Interviewer: What surface does the nanobody cover on this lipoyl-binding domain-containing protein from Roseobacteraceae?

Target sequence: MQTKRSQKAGGFTAMKEHVYITGTGERVRERGGLVEVGLSPEAQVALGDLLHFQSLKVGDRVKEGDRLFVVEGNLTAAEFYSPVDGYIDSVTGDPKISDWLVTLKPREM

Starting nanobody: QVQLQESGGGLVQPGGSLRLSCAASGSVSSILAMGWYRQPPGKQREWVATIAISGSTYYADSVKGRFAISRDNAKNTVYLQMNDLKPEDTAVYYCNAWTGGRLSWGQGTQVTVSS

Computed backbone of the complex, before any changes:
Amino acid sequence: MQTKRSQKAGGFTAMKEHVYITGTGERVRERGGLVEVGLSPEAQVALGDLLHFQSLKVGDRVKEGDRLFVVEGNLTAAEFYSPVDGYIDSVTGDPKISDWLVTLKPREM
Amino acid sequence: QVQLQESGGGLVQPGGSLRLSCAASGSVSSILAMGWYRQPPGKQREWVATIAISGSTYYADSVKGRFAISRDNAKNTVYLQMNDLKPEDTAVYYCNAWTGGRLSWGQGTQVTVSS
């Protein structure tokens, strides 16, 4: 019997977002040639309510592993790191309500 | 620094229940949150539930009302009570723990929901 066409056909399922959690607690979504970075659920709940958010600025160059942003919550604070080489494409204007805090443009060849 | 061991997986019929356990050892005083993820066959690993050191709990929409995460601090163990199981809950379930700069993962435990 044929497998169900829409579930595992190459092109359709390949358009699905790729989301993963890094070893340092970043949540990463790759789509549209961009890399969006937020907090893993664990980091988000451990930090509590957000008090301060400080990031690199739009246009700044980063290497994988560079400090990308710092979050201070009412329970603790933590640093978060870039998952890729690239540039800061955008930074959220409202870190308290955004799921994705910084967007990166991967390095071009 | 933190080691995690899952247990409690198995084969269950739709509508059934299972309880997963995740025992933490090592630098357990550094843990700020623990959680469960699952990886269905042929799919990406997805978040299921998280419990903060404060005791606050959070769930993915797909499991709200059916799954409950809890913690026994004396045993350094987190549980996932899974009720009203469905075939789409079939996955390898992974426990994790975050220490403010490092995520640690267990090896995973298989849950299979099949008639």

Designer: It covers a short helix and the neighbouring strands and loops. Numbering sequentially along each chain, the target's helix presents Pro41, Glu42, Ala43, Val45 and Ala46. The binder's Tyr37 and Asn96 hydrogen-bond to Glu42, CDR2 rests on Val45, and CDR3 reaches the target's Gly23 and Thr24 loop. All structures and binding outcomes here are computational estimates, not measurements.

Interviewer: What does the first trial, Y58F/G100S, do?

Designer: Predicted affinity is essentially unchanged, so the starting design stays. In CDR2, Phe58 lies against the target's Val45 as tyrosine does, suggesting the hydroxyl adds little. In CDR3, Ser100 only grazes the target's Ala77 and Ala78, though the pose shifts.

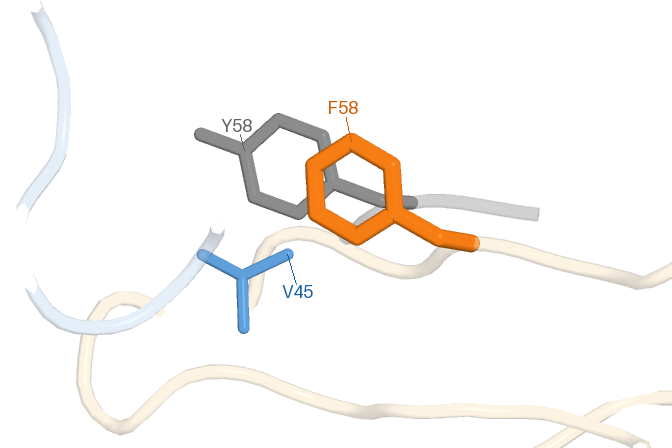
Y58F beside target Val45, with the old side chain gray, the new one orange and target residues blue. Throughout, dashed lines are the polar contacts of just the one model drawn; the text goes by what most predictions agree on, which may be fewer bonds.

Interviewer: And S54D/G101R?

Designer: Computed binding goes up sharply, making this the best design so far. Gly101 in CDR3 only skims the target's Gly23 and Thr24, whereas the long arginine hydrogen-bonds to its Tyr81. In CDR2, Ser54 has no steady contact, while aspartate brushes the target's Leu75. The new bond may help, but the pose also moves and neither mutation appears alone.

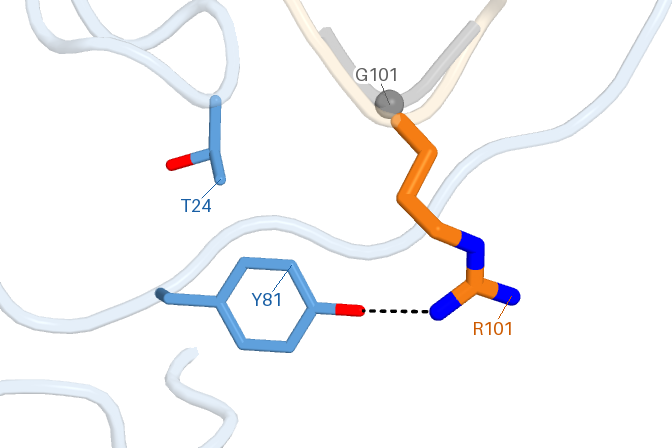
G101R with target Thr24 and Tyr81.

Interviewer: With those carried forward, what about Y58A?

Designer: The modelled interface improves, and this becomes the best design so far. Alanine gives up most of the ring's contact with the target's Val45. The binder shifts, its Asp54 settling against Leu75 and its Leu103 leaving Gly25. Removing the ring may let the binder seat better.

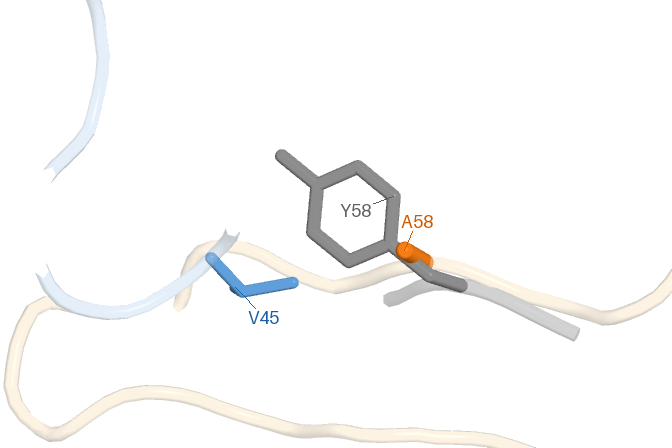
Y58A beside target Val45.

Interviewer: How does L103I fare in CDR3?

Designer: Predicted affinity holds level, so leucine stays. Isoleucine trades contact with the target's Glu42 for Gly25, and the binder's Asp54 loses its packing on Leu75. The hydrogen bond to the target's Gly23 survives, as it joins backbone to backbone.

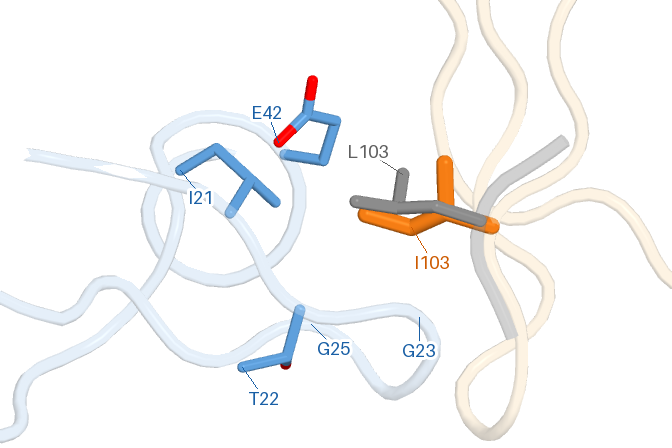
L103I with target Ile21, Thr22, Gly23, Gly25 and Glu42.

Interviewer: What happens with N96Q?

Designer: Computed binding goes down. Asn96 in CDR3 hydrogen-bonds to the target's Glu42, but glutamine only rests against it. The extra methylene probably carries the amide out of bonding position.

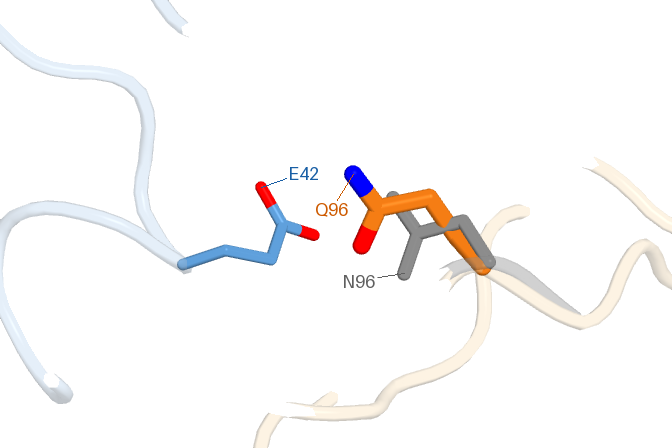
N96Q beside target Glu42.

Interviewer: And G100I?

Designer: The modelled interface deteriorates. The binder's Gly100 lightly touches the target's Ala78 and Glu79, while isoleucine skims Thr24, Ala77 and Ala78 in a shifted pose. A branched side chain may constrain CDR3 without gaining firm packing in return.

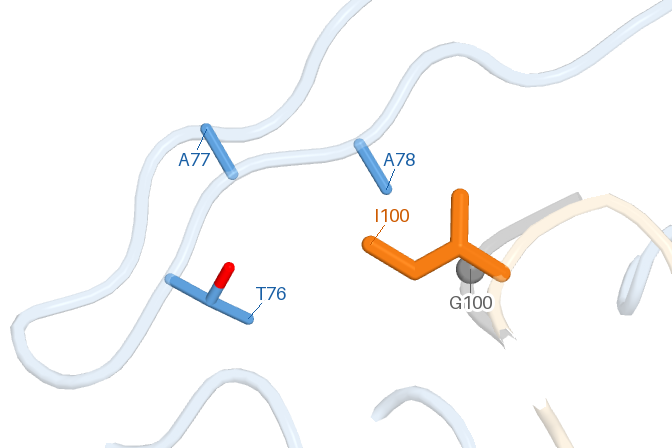
G100I with target Thr76, Ala77 and Ala78.

Interviewer: What does T50R bring in CDR2?

Designer: A large decrease in predicted affinity. Thr50 fits against the target's Glu42 and Val45, but with arginine no reliable pose emerges. Although its charge complements glutamate, it is probably too long for this space.

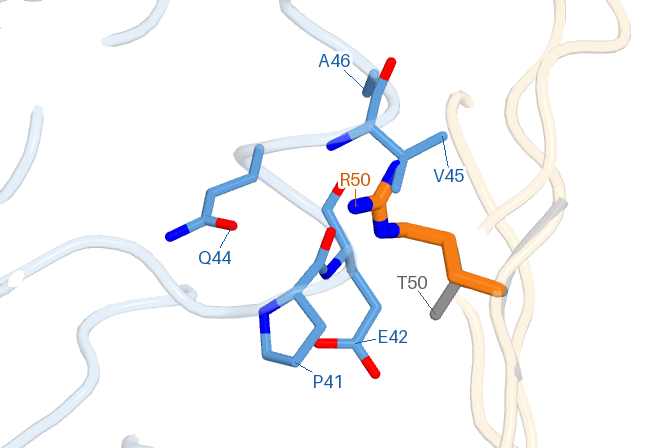
T50R laid onto the earlier design's pose, with target Pro41, Glu42, Gln44, Val45 and Ala46.

Interviewer: What about G100H?

Designer: Computed binding goes down. Histidine presses on the target's Ala78, which glycine only grazes, but the binder's Asp54 loses its packing on Leu75 and its Trp98 leaves Gly25. Accommodating the ring seems to cost more than the new contact returns.

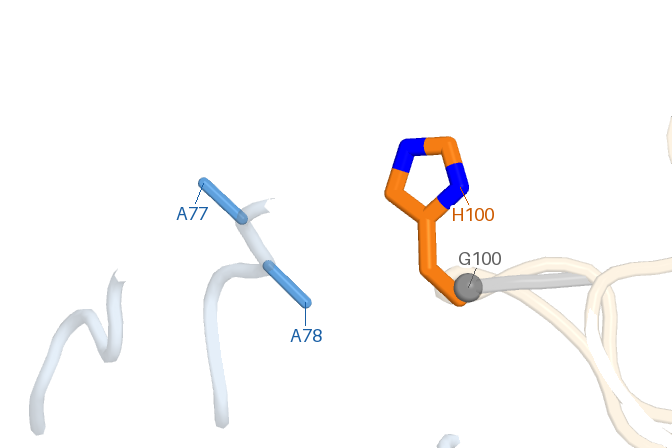
G100H with target Ala77 and Ala78.

Interviewer: How does D54E compare?

Designer: The modelled interface is about the same, and aspartate stays. Both acids lie against the target's Leu75, so this CDR2 position seems to have room for another methylene.

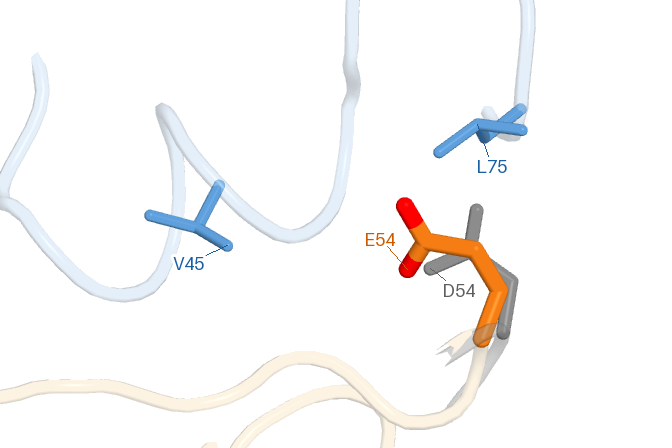
D54E with target Val45 and Leu75.

Interviewer: And D54I/R102K?

Designer: Predicted affinity hardly moves, so neither is kept. Despite being hydrophobic, Ile54 touches the target's Leu75 less than aspartate does. In CDR3, Lys102 skims the target's Gly23 and Thr24 just as arginine does. The acid at 54 appears dispensable, at least in this pairing.

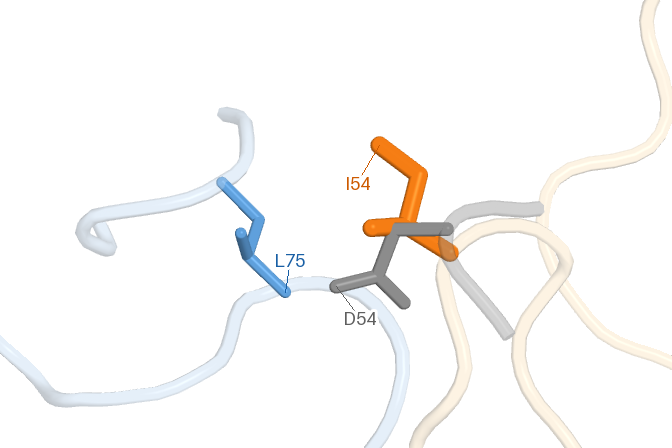
D54I beside target Leu75.

Interviewer: What comes of A33Y in CDR1?

Designer: The modelled interface deteriorates badly. Ala33 sits directly against the target's Glu42, and the tyrosine variant has no dependable pose. There is probably no room for a ring so close to the helix.

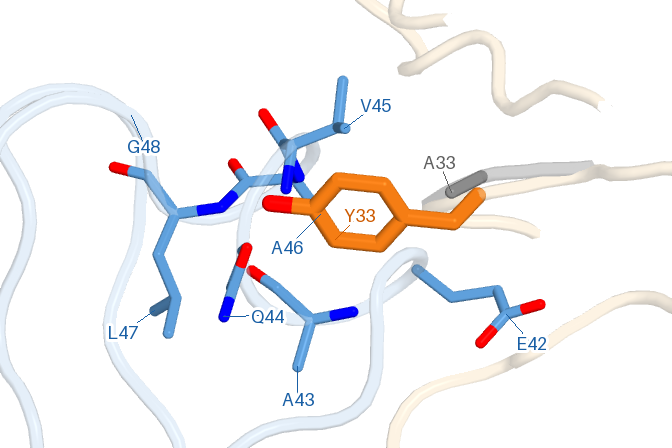
A33Y laid onto the earlier design's pose, with the target stretch from Glu42 to Gly48.

Interviewer: What about W98F in CDR3?

Designer: Predicted affinity decreases. Trp98 spans the target's Gly25, Glu42, Ala43, Ala46, Ala78 and Phe80, and hydrogen-bonds to the Thr24 backbone. Phenylalanine, smaller and lacking the indole NH, keeps only the helix contacts. The pose shifts, and the binder's Ala33 leaves Glu42.

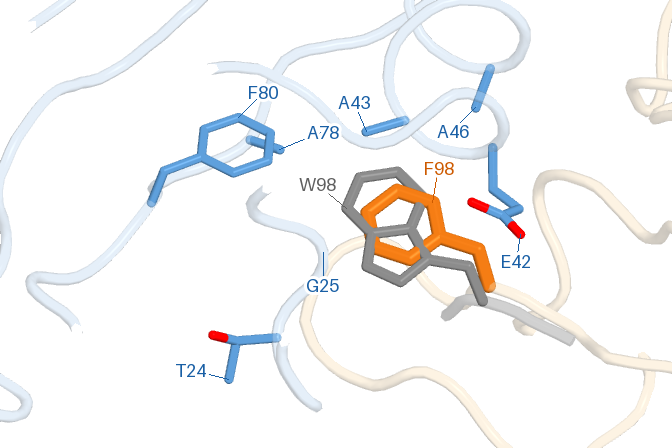
W98F with target Thr24, Gly25, Glu42, Ala43, Ala46, Ala78 and Phe80.

Interviewer: And M34T/L103I?

Designer: Computed binding stays level, and the pair is not adopted. Neither methionine nor threonine at CDR1 position 34 contacts the target steadily. The pose moves, but Ile103 again keeps the backbone bond to the target's Gly23 and exchanges Glu42 for Gly25.

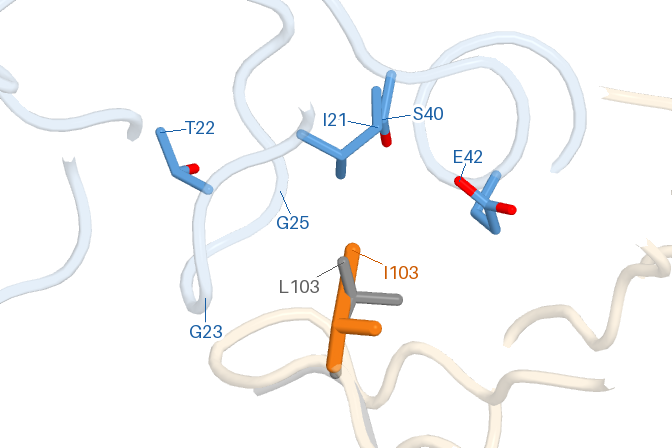
L103I with target Ile21, Thr22, Gly23, Gly25, Ser40 and Glu42.

Interviewer: What does N96Y/G100R do?

Designer: Predicted affinity decreases steeply. Arg100 gains hydrogen bonds to the target's Thr76 and Ala77 backbone, but Tyr96 loses asparagine's bond to Glu42, and the binder's Ala33 leaves that glutamate as the pose shifts. Other enlargements at each position also lower computed binding, so both may contribute.

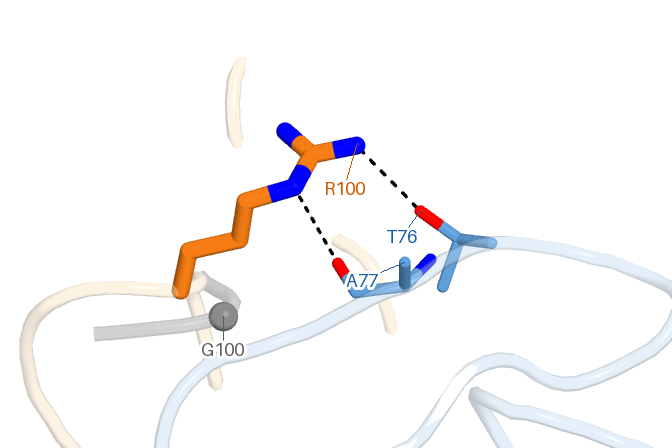
G100R with target Thr76 and Ala77.

Interviewer: How about A33I/G100A?

Designer: Computed binding goes down heavily, and no trustworthy pose remains. Isoleucine probably crowds the target's Glu42 where Ala33 fits, echoing the tyrosine result, though a contribution from Ala100 cannot be excluded.

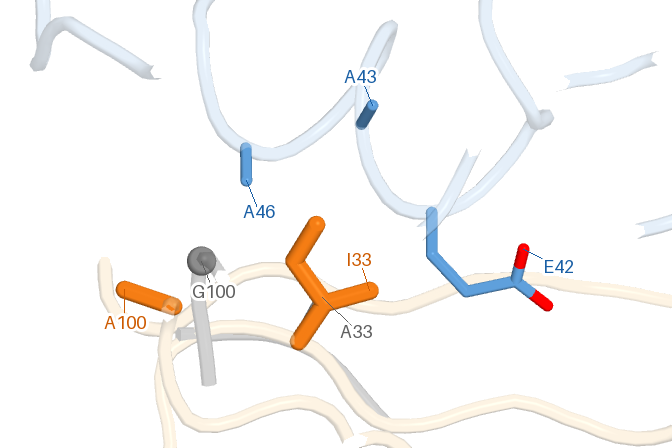
A33I/G100A laid onto the earlier design's pose, with target Glu42, Ala43 and Ala46.

Interviewer: And T50S?

Designer: There is no appreciable change in predicted affinity, so threonine stays. Serine keeps contact with the target's Val45 and hydrogen-bonds to Glu42 instead of packing against it. Either small hydroxyl side chain seems to fit.

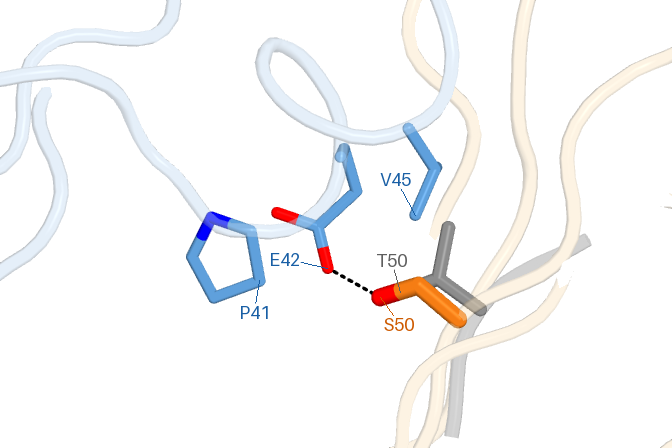
T50S with target Pro41, Glu42 and Val45.

Interviewer: What happens with S56L/L103A?

Designer: The modelled interface deteriorates. Leu56 in CDR2 leans on the target's Val45, which serine only brushes. Ala103 keeps the backbone bond to Gly23 but loses leucine's packing on Glu42. As the pose shifts, the binder's Gln44 meets His18, and its Thr50 meets Pro41 and bonds to Glu42. However, its Asn96 loses the Glu42 bond and its Asp54 loses packing on Leu75. Neither mutation can be singled out.

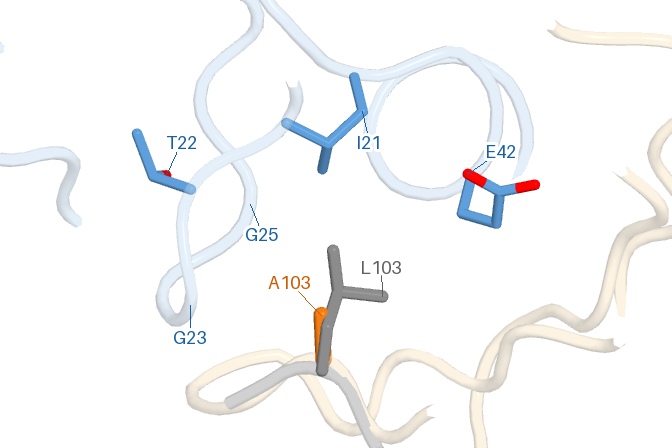
L103A with target Ile21, Thr22, Gly23, Gly25 and Glu42.

Interviewer: And W98N?

Designer: Predicted affinity decreases drastically. Asparagine hydrogen-bonds to the target's Glu42 but gives up tryptophan's broad packing and its Thr24 bond. The binder shifts, and its Ala33 and Asn96 both lose Glu42. The loss exceeds that with phenylalanine, suggesting this largely nonpolar patch needs a wide aromatic face.

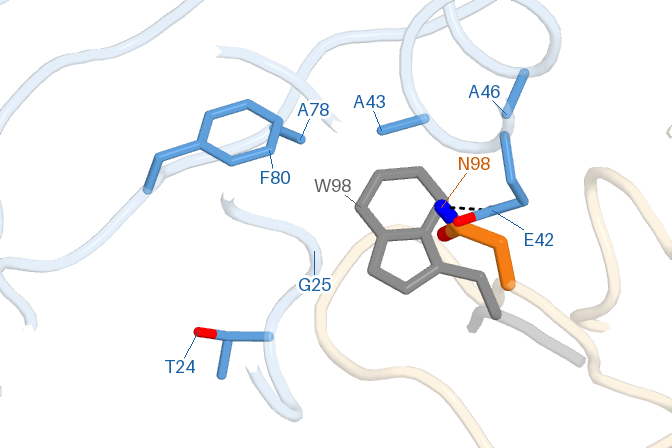
W98N with target Thr24, Gly25, Glu42, Ala43, Ala46, Ala78 and Phe80.

Interviewer: Which design is best overall?

Designer: The one carrying S54D/Y58A/G101R, with a confidently modelled interface and much higher predicted affinity than the start.

Final sequence: QVQLQESGGGLVQPGGSLRLSCAASGSVSSILAMGWYRQPPGKQREWVATIAIDGSTAYADSVKGRFAISRDNAKNTVYLQMNDLKPEDTAVYYCNAWTGRRLSWGQGTQVTVSS

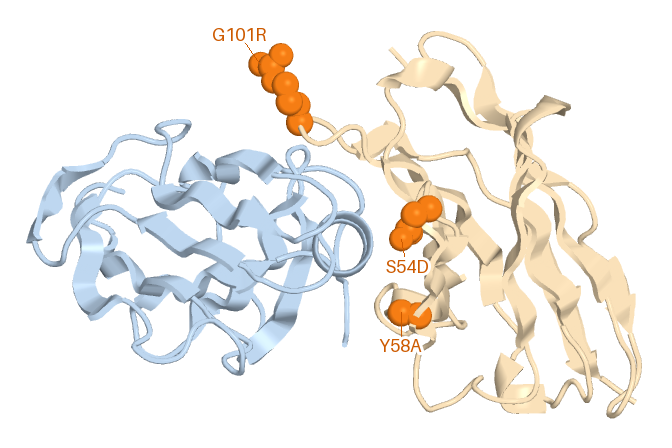
The final complex, with the target pale blue, the binder pale orange and side chains that differ from the start as orange spheres.

Interviewer: So what does this target want from a binder?

Designer: The predictions favor a close fit around the target's Glu42, with hydrogen bonds from the binder's Tyr37 and Asn96, a small alanine at 33, and threonine or serine at 50. They favor tryptophan at 98, bridging the target's helix, Thr24 loop and Phe80, and leucine or isoleucine at 103, whose backbone bonds to Gly23. Toward the edges, they prefer alanine to tyrosine at 58 and support Arg101 introduced together with Asp54, although 54 tolerates other side chains. They argue against bulk at binder positions 33, 50 and 100, lengthening Asn96 or shrinking Trp98, even when such a mutation adds a contact of its own.